# Fitting an antibody Fv to an acidic protein surface

A surface rich in glutamate poses a chemical problem for any binder. Carboxylates are well solvated, and covering them is costly unless hydrogen bonds or opposite charges replace the water they lose. The site considered here, on the molybdopterin synthase sulfur carrier subunit from Puniceicoccus, mixed such groups with nonpolar side chains across helices and an adjoining loop.

Target sequence: MNTVTILYFGLLKEEAGVTEETISTELTTVSALYHNRATEHEISFPENSLKFARNEVFCDQHERINHGDTVAFMPPMAGG

Starting Fv: VH: EVQLVQSGPELKKPGASVKVSCKASGYTFTLGVMNWVRQAPGQGLEWMGWIISFTGEPTYADDFKGRFVFSLDTSVSTAYLQISSLKAEDTAVYYCERKKNTRNWGQGTLVTVSS VL: DIQVTQSPSSLSASVGDRVTITCITSTDKDVIINWYQQKPGKVPKLLISGSSKLEPGVPSRFSGSGSGTDFTLTISSLQPEDVATYYCLQTSTPPKTFGQGTKVEIK

Predicted complex (target, then binder):
């Protein structure tokens, strides 16, 4: 089990209903973490439309997550 | 204020089809998902599945794979449930429901299937 | 799929009694339970989200607790307006799963 802090930006804050949350999880990738959070919060944005950061450094969805990490989910740019 | 307004009650014969509508207002329709929930008379609640508003991609619970189809029309902010080849056991109230700050429910649509 | 078993199926209690309704899940991994109240002829109303968060406008006599596989809705002092059927919902993993419901009546 790892403790991970998740930050939601833009419209993801609206959909999740929170700006930040901390969870304990056995998930090991940003992709798996996003799918888990999107399911619980019923978030509409597909993974491939987002940008991610781990510990304030941009990363892709395959980035591995570790205990104490902060992971940011950032919505798509303007233009639908 | 979020509102989900469903179409009126339906009386159908076995073998017919029905399309229940759920018109949304008070939020950006393409955000989140729309859930569908069934309740047969005198029975409990059953989660039928959901449809992702942004992509239109549905997910169905096992008992609802086949004759049940979720769809959207974003130009009128409306979700649809279509049931084909109606059976007597499809008689139920059908709810649309979505999360926006809290859980918001449509008023329910009674579909009665009777010969 | 996550199975959810709700008990009891019905109960009868006096005004002021403490009432407890239980849901047991088939897994202890990342389970989140919501609790709903449904009065006859009405739409369901969310009482508790995230297993323990009291929803705005819900009386404080309602509480949710639990972890692992065991989740509980408690009404600390039953009131006449609490006559309803109560449902738990596993909402962390599709397909979402409702409990069978508990009908609460006043003696």
């Amino acid at each position: 089990m790892n403790t991970v802090t998740i930050l939601y930006f833009g419209l993801l804050k609206e959909e999740a209903g929170v700006t930040e949350e901390t969870i304990s999880t056995e998930l090991t990738t940003v992709s798996a973490l996003y799918h888990n959070r999107a399911t619980e919060h019923e978030i509409s944005f597909p993974e491939n439309s987002l940008k991610f950061a781990r510990n304030e450094v941009f990363c892709d969805q395959h980035e591995r997550i570790n205990h104490g990490d902060t992971v940011a989910f950032m919505p798509p740019m303007a233009g639908g | 204020e979020v509102q989900l307004v469903q179409s009126g009650p339906e009386l159908k014969k076995p073998g017919a089809s029905v399309k229940v509508s759920c018109k949304a207002s008070g939020y950006t329709f393409t955000l989140g998902v729309m859930n569908w929930v069934r309740q047969a008379p005198g029975q409990g609640l059953e989660w039928m599945g959901w449809i992702i508003s942004f992509t239109g991609e549905p997910t169905y619970a096992d008992d609802f794979k086949g004759r049940f189809v979720f769809s959207l029309d974003t130009s009128v902010s409306t979700a649809y449930l279509q049931i084909s080849s109606l059976k007597a056991e499809d008689t139920a109230v059908y709810y649309c429901e979505r999360k926006k700050n809290t859980r918001n429910w449509g008023q329910g649509t009674l579909v009665t299937v009777s010969s | 799929d996550i199975q959810v078993t709700q008990s009891p199926s019905s109960l009868s209690a006096s005004v002021g009694d403490r009432v407890t309704i239980t849901c047991i899940t088939s897994t202890d991994k990342d389970v989140i339970i919501n609790w709903y109240q449904q009065k006859p002829g009405k739409v369901p109303k969310l009482l508790i989200s995230g297993s323990s968060k009291l929803e705005p406008g819900v009386p404080s006599r309602f509480s949710g607790s639990g972890s692992g596989t065991d989740f509980t809705l408690t009404i600390s002092s039953l009131q006449p307006e609490d006559v309803a059927t109560y449902y738990c919902l596993q909402t962390s993993t599709p397909p979402k799963t409702f409990g069978q419901g508990t009908k609460v009546e006043i003696k």

All structures and changes in binding were computed, and none was measured in the laboratory. Numbering runs sequentially along each chain, without an antibody numbering scheme.

In the starting model, VH N35, VH R103 and VL K96 converged on target E42, while VH V33 and W50 packed against it. On one side, VH L31, G32, K99 and K100 met the target's E14–A16 stretch. Elsewhere, VL I32 and P94 rested on target E40 and T39, and VH I52 lay against target S44.

## Trial 1: VL I32→L

Applied to the starting design, VL I32→L was predicted to be binding-neutral. Both residues at this CDR-L1 position packed against target E40. The isomers differ only in where they branch, and the contact apparently accepted either shape. Isoleucine was retained.

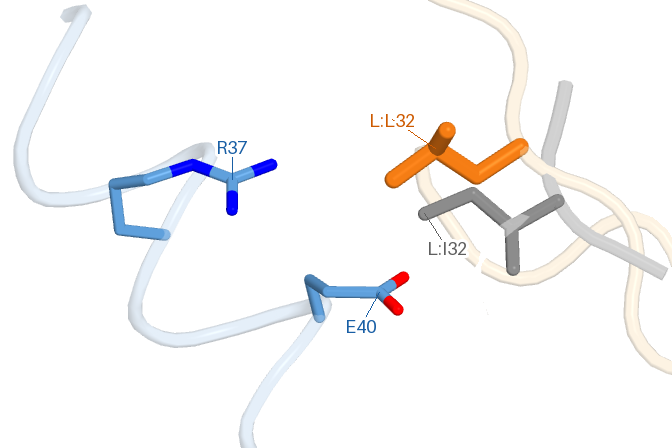
VL I32→L beside target R37 and E40, with the old side chain gray, the new one orange and target residues blue. Each close-up shows one of several predicted models, with close polar atoms joined by dashes; the text goes by what most predictions agree on, which may be fewer bonds.

## Trial 2: VH I52→N

With VH I52→N in place, predicted binding was greatly enhanced. In CDR-H2, isoleucine had only packed against target S44. Asparagine kept that contact and hydrogen-bonded to the serine's backbone, while nearby VH F54 gained packing on target F45. A smaller, polar side chain probably suited the exposed backbone of this loop and let the neighboring ring settle. This became the best design so far.

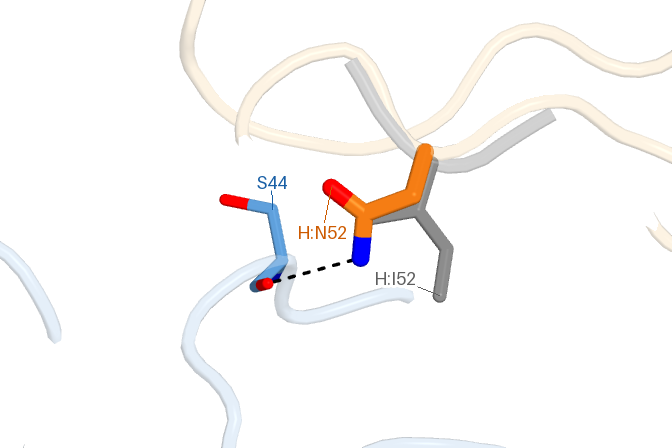
VH I52→N beside target S44.

## Trial 3: VH T55→Y/K99→H

With VH T55→Y/K99→H, the binder was expected to hold the target far less avidly. T55 in CDR-H2 had rested on target P46, and K99 in CDR-H3 had bonded to the backbone of target A16 and packed on H41. The variant could not be placed reliably on the target, so there were no new contacts to explain the result or single out either swap. Both were dropped.

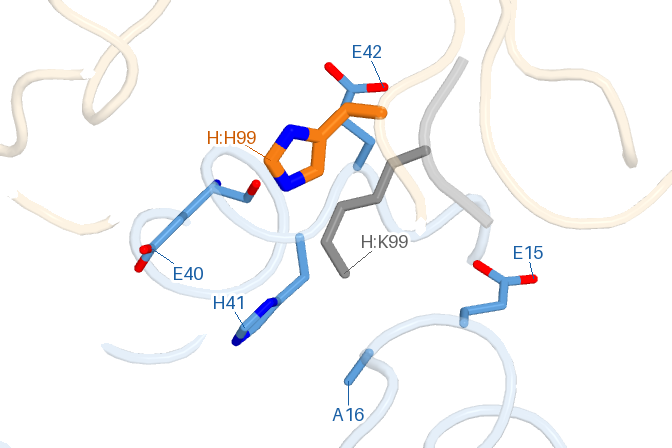
VH K99→H near target E15, A16, E40, H41 and E42.

## Trial 4: VH L31→F/V33→F

For VH L31→F/V33→F, the computed direction of binding was downward. In CDR-H1, F31 touched target L11, E15 and F45 just as leucine had, and F33 extended valine's contact with target E42 to I43. VH T30 gained a backbone hydrogen bond to target S44, but VH K99 lost its bond to target A16 and VH K100 its salt bridge with target E14. The added bulk may have shifted CDR-H3. Neither swap was kept.

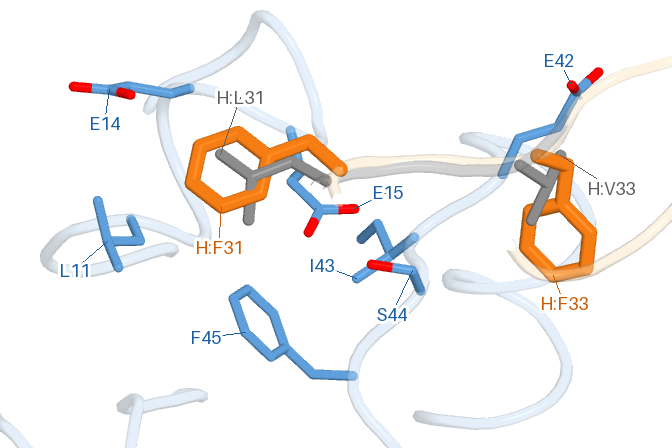
VH L31→F/V33→F among target L11, E15, E42, I43 and F45.

## Trial 5: VH F54→Y/VL P94→L

Predicted affinity with VH F54→Y/VL P94→L was improved. Tyrosine covered the same target residues as phenylalanine, S44, F45 and P46, and leucine in CDR-L3 took over proline's packing on target T39. Tyrosine adds a hydroxyl and leucine a more adaptable nonpolar surface, but the unchanged contacts did not reveal which mattered. Both entered the best design so far.

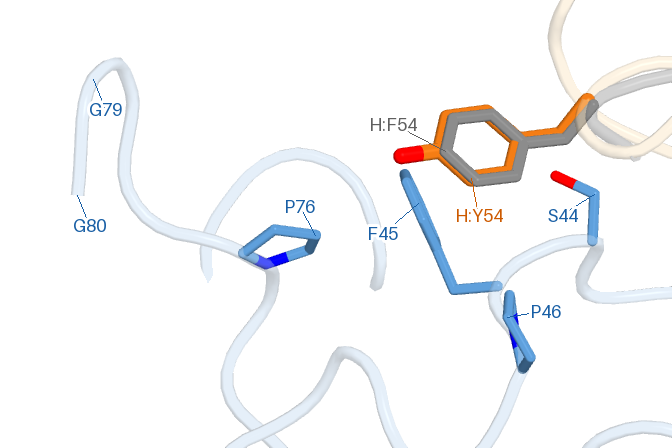
VH F54→Y beside target S44, F45, P46 and P76.

## Trial 6: VH N52→H/Y54→V

The binder bearing VH N52→H/Y54→V was predicted to stick far worse than the best design so far. Histidine preserved both the packing and the backbone hydrogen bond at target S44. Valine, however, reached only S44, giving up tyrosine's contacts with target F45 and P46, and VH L31 also lost F45. Uncovering this nonpolar patch was a plausible cause, although histidine's bulk could have contributed. The pair was discarded.

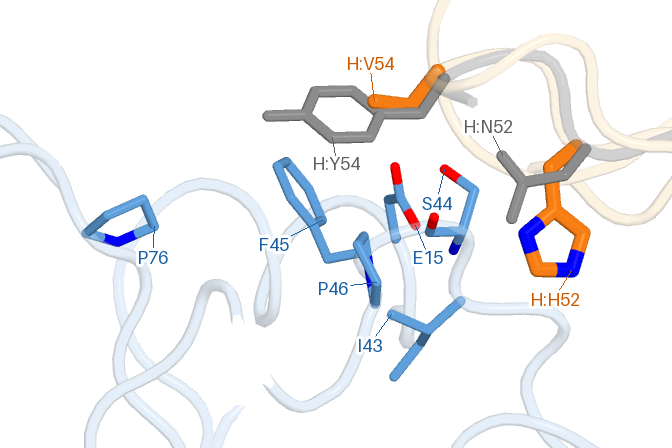
VH N52→H/Y54→V near target S44, F45 and P46.

## Trial 7: VH N52→G/Y54→F

Applied to the best design so far, VH N52→G/Y54→F left modelled binding about the same. Glycine only grazed target S44, and the hydrogen bonds to that residue from VH positions 52 and 32 disappeared. Phenylalanine kept tyrosine's contacts and added target P76, while VH V33 picked up packing on S44. Asparagine's bond was thus dispensable in this combination, perhaps because the new packing compensated. N52 and Y54 stayed.

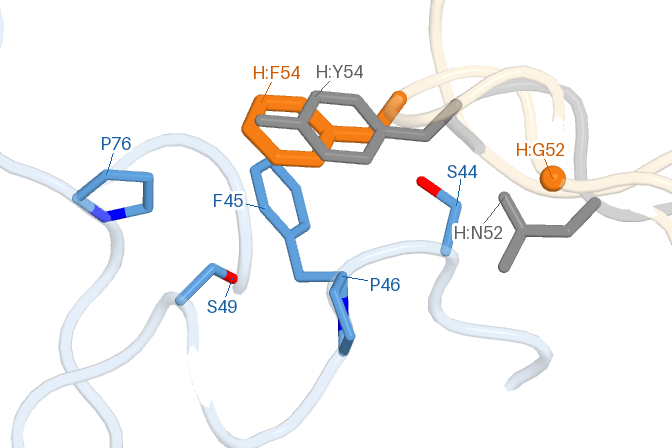
VH N52→G/Y54→F near target S44, F45, P46 and P76.

## Trial 8: VH K99→L

When VH K99→L was examined, predicted binding was diminished. Lysine had donated a hydrogen bond to the backbone of target A16, whereas leucine could only pack on target E42. The salt bridges from VH K100 to target E14 and from VH R103 to E42 vanished too. A flexible, charged donor seemed better suited to these acidic surroundings than a hydrocarbon, and lysine was retained.

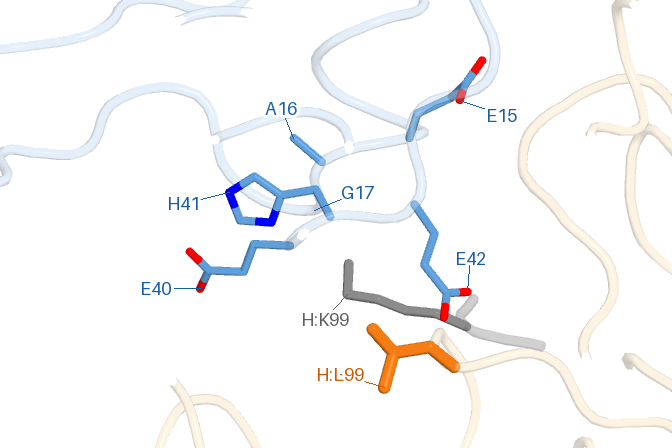
VH K99→L near target A16, H41 and E42.

## Trial 9: VH G32→V/VL L94→F

With VH G32→V/VL L94→F, the model pointed to much less avid binding. Valine in CDR-H1 kept glycine's backbone bond to target S44, but phenylalanine found no stable replacement for leucine's contact with target T39. VH V33 and S53 gained bonds to S44, while VH K99, VL K29 and VL D30 lost their polar links to target A16, E26 and T25, respectively. Either larger residue might have displaced the Fv, and neither was carried forward.

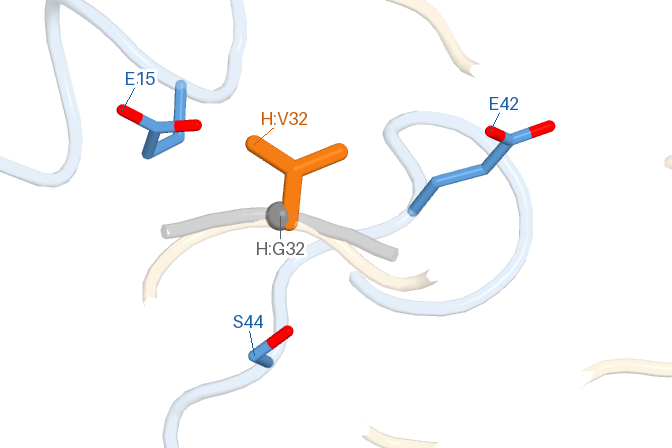
VH G32→V near target E15, E42 and S44.

## Trial 10: VH G32→Q

For VH G32→Q, predicted binding moved sharply downward. Glutamine kept the backbone bond to target S44 and added packing and a hydrogen bond at target E15. Yet VH K99, VH K100 and VL D30 lost their links to target A16, E14 and T25. This lone swap suggested that a side chain at position 32 could make good local contacts while disturbing the wider fit. Glycine stayed.

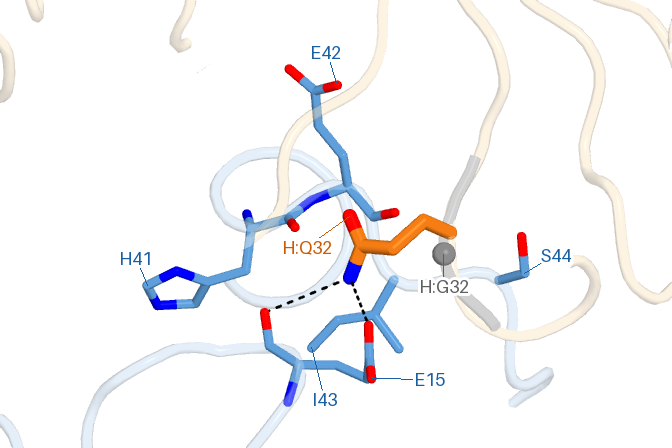
VH G32→Q near target E15, H41, E42 and S44.

## Trial 11: VH K100→Q/VL K96→R

Computed affinity with VH K100→Q/VL K96→R was improved. Glutamine in CDR-H3 gave up the salt bridge with target E14 and made no lasting contact. Arginine in CDR-L3 kept lysine's salt bridge with target E42, packed against that residue and bonded to the backbone of target E40. An unfavorable approach of VH E97 to target E42 also disappeared, though so did VL D30's bond to target T25.

Arginine's broad guanidinium group can serve several acceptors at once, which may explain the gain, but the swaps were not separated. Both joined the best design so far.

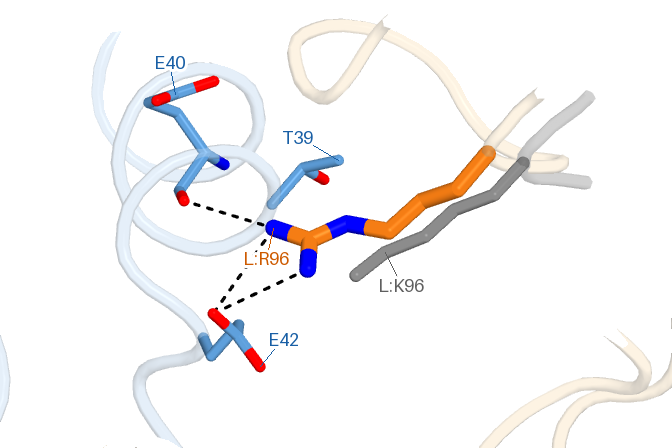
VL K96→R beside target T39, E40 and E42.

## Trial 12: VH W50→D/N52→G

The binder bearing VH W50→D/N52→G was expected to stick far worse than the best design so far. In CDR-H2, tryptophan had covered target T39 and E42, and asparagine had bonded to target S44. No dependable binding geometry emerged for the variant. Since G52 had been tolerated in another combination, suspicion fell on aspartate, which removed a broad ring and would put negative charge near E42. Both swaps were dropped.

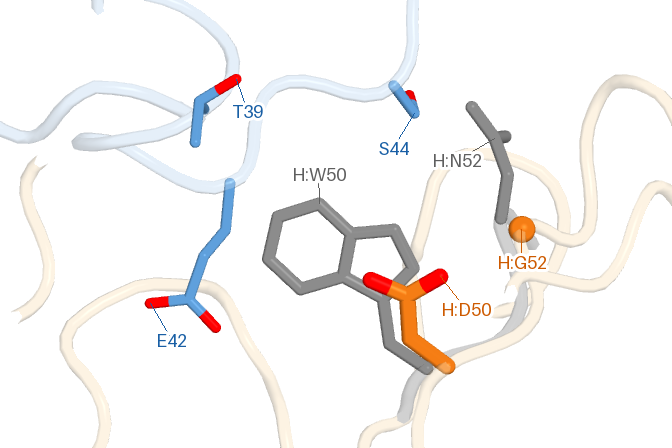
VH W50→D/N52→G laid onto the earlier design's pose, near target T39, E42 and S44.

## Trial 13: VL T93→K

Applied to the best design so far, VL T93→K was binding-neutral in the prediction. Both threonine and lysine at this CDR-L3 position merely brushed target T39. Extra positive charge apparently offered little without an acidic partner in contact, and threonine remained.

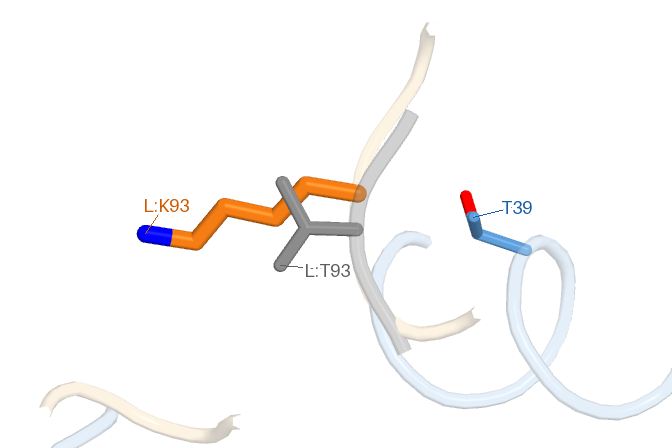
VL T93→K beside target T39.

## Trial 14: VH G32→I/VL T91→N

When VH G32→I/VL T91→N was examined, predicted binding was greatly diminished. Glycine's backbone had bonded to target E15 and S44, and threonine in CDR-L3 to target E40. Both replacements lost these bonds and made only glancing contacts. The result fitted a lack of room at VH position 32, although the VL swap may have shared the cost. Neither was kept.

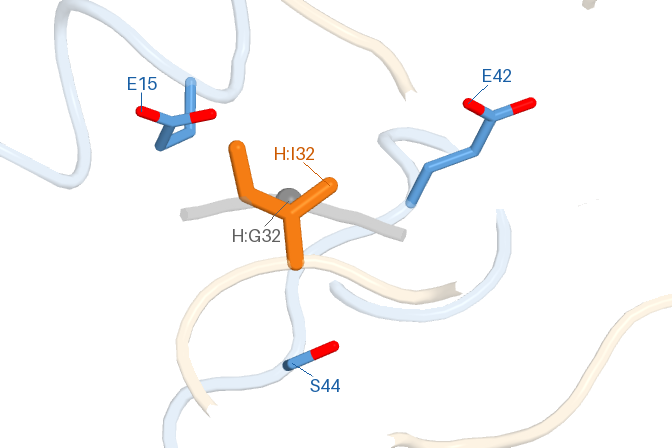
VH G32→I near target E15, E42 and S44.

## Trial 15: VL R96→I

With VL R96→I, the binder was predicted to hold the target less avidly. Isoleucine scarcely reached target E42, forfeiting arginine's salt bridge, packing and bond to the backbone of target E40. VH W50 also lost contact with target T39. The swap supported a need for a long, positive side chain here, and arginine stayed.

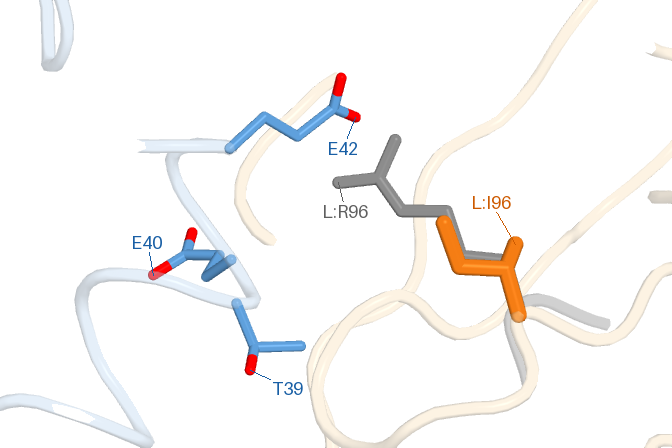
VL R96→I near target T39, E40 and E42.

## The resulting design

The best design overall came from trial 11 and carried VH I52→N/F54→Y/K100→Q with VL P94→L/K96→R. Its interface was modelled with confidence, and its predicted binding was far better than that of the starting Fv.

Final Fv: VH: EVQLVQSGPELKKPGASVKVSCKASGYTFTLGVMNWVRQAPGQGLEWMGWINSYTGEPTYADDFKGRFVFSLDTSVSTAYLQISSLKAEDTAVYYCERKQNTRNWGQGTLVTVSS VL: DIQVTQSPSSLSASVGDRVTITCITSTDKDVIINWYQQKPGKVPKLLISGSSKLEPGVPSRFSGSGSGTDFTLTISSLQPEDVATYYCLQTSTLPRTFGQGTKVEIK

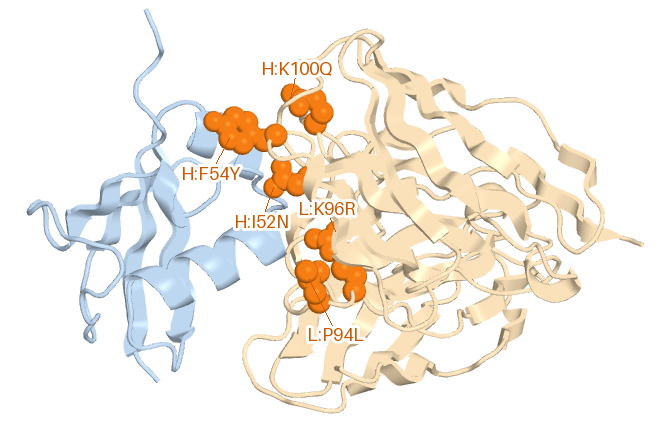
The whole final complex, with the target pale blue, the binder pale orange and side chains that differ from the start as orange spheres.

## What the target wants from a binder

The predictions favored surrounding target E42 with donors and positive charge from VH N35, VH R103 and VL R96, with VH V33 and W50 packed alongside. At the target's S44–P46 loop, they favored a compact residue at VH 52, preferably asparagine, and an aromatic ring at VH 54. Glycine at VH 32 left its backbone free to meet target E15 and S44, and lysine at VH 99 reached the backbone of target A16 and H41. VL T91, L94 and K29 completed the interface at target E40, T39 and E26.

The predictions disfavored every larger residue tried at VH 32 and aliphatic replacements for VH K99 or VL R96. Paired swaps also argued, less directly, against shrinking VH 54, placing an acid at VH 50, or adding rings at VH 31 and 33 or VL 94. VL 32 and 93 tolerated the swaps tried, and the salt bridge to target E14 appeared expendable. Overall, the models favored added contacts where the surrounding fit was preserved.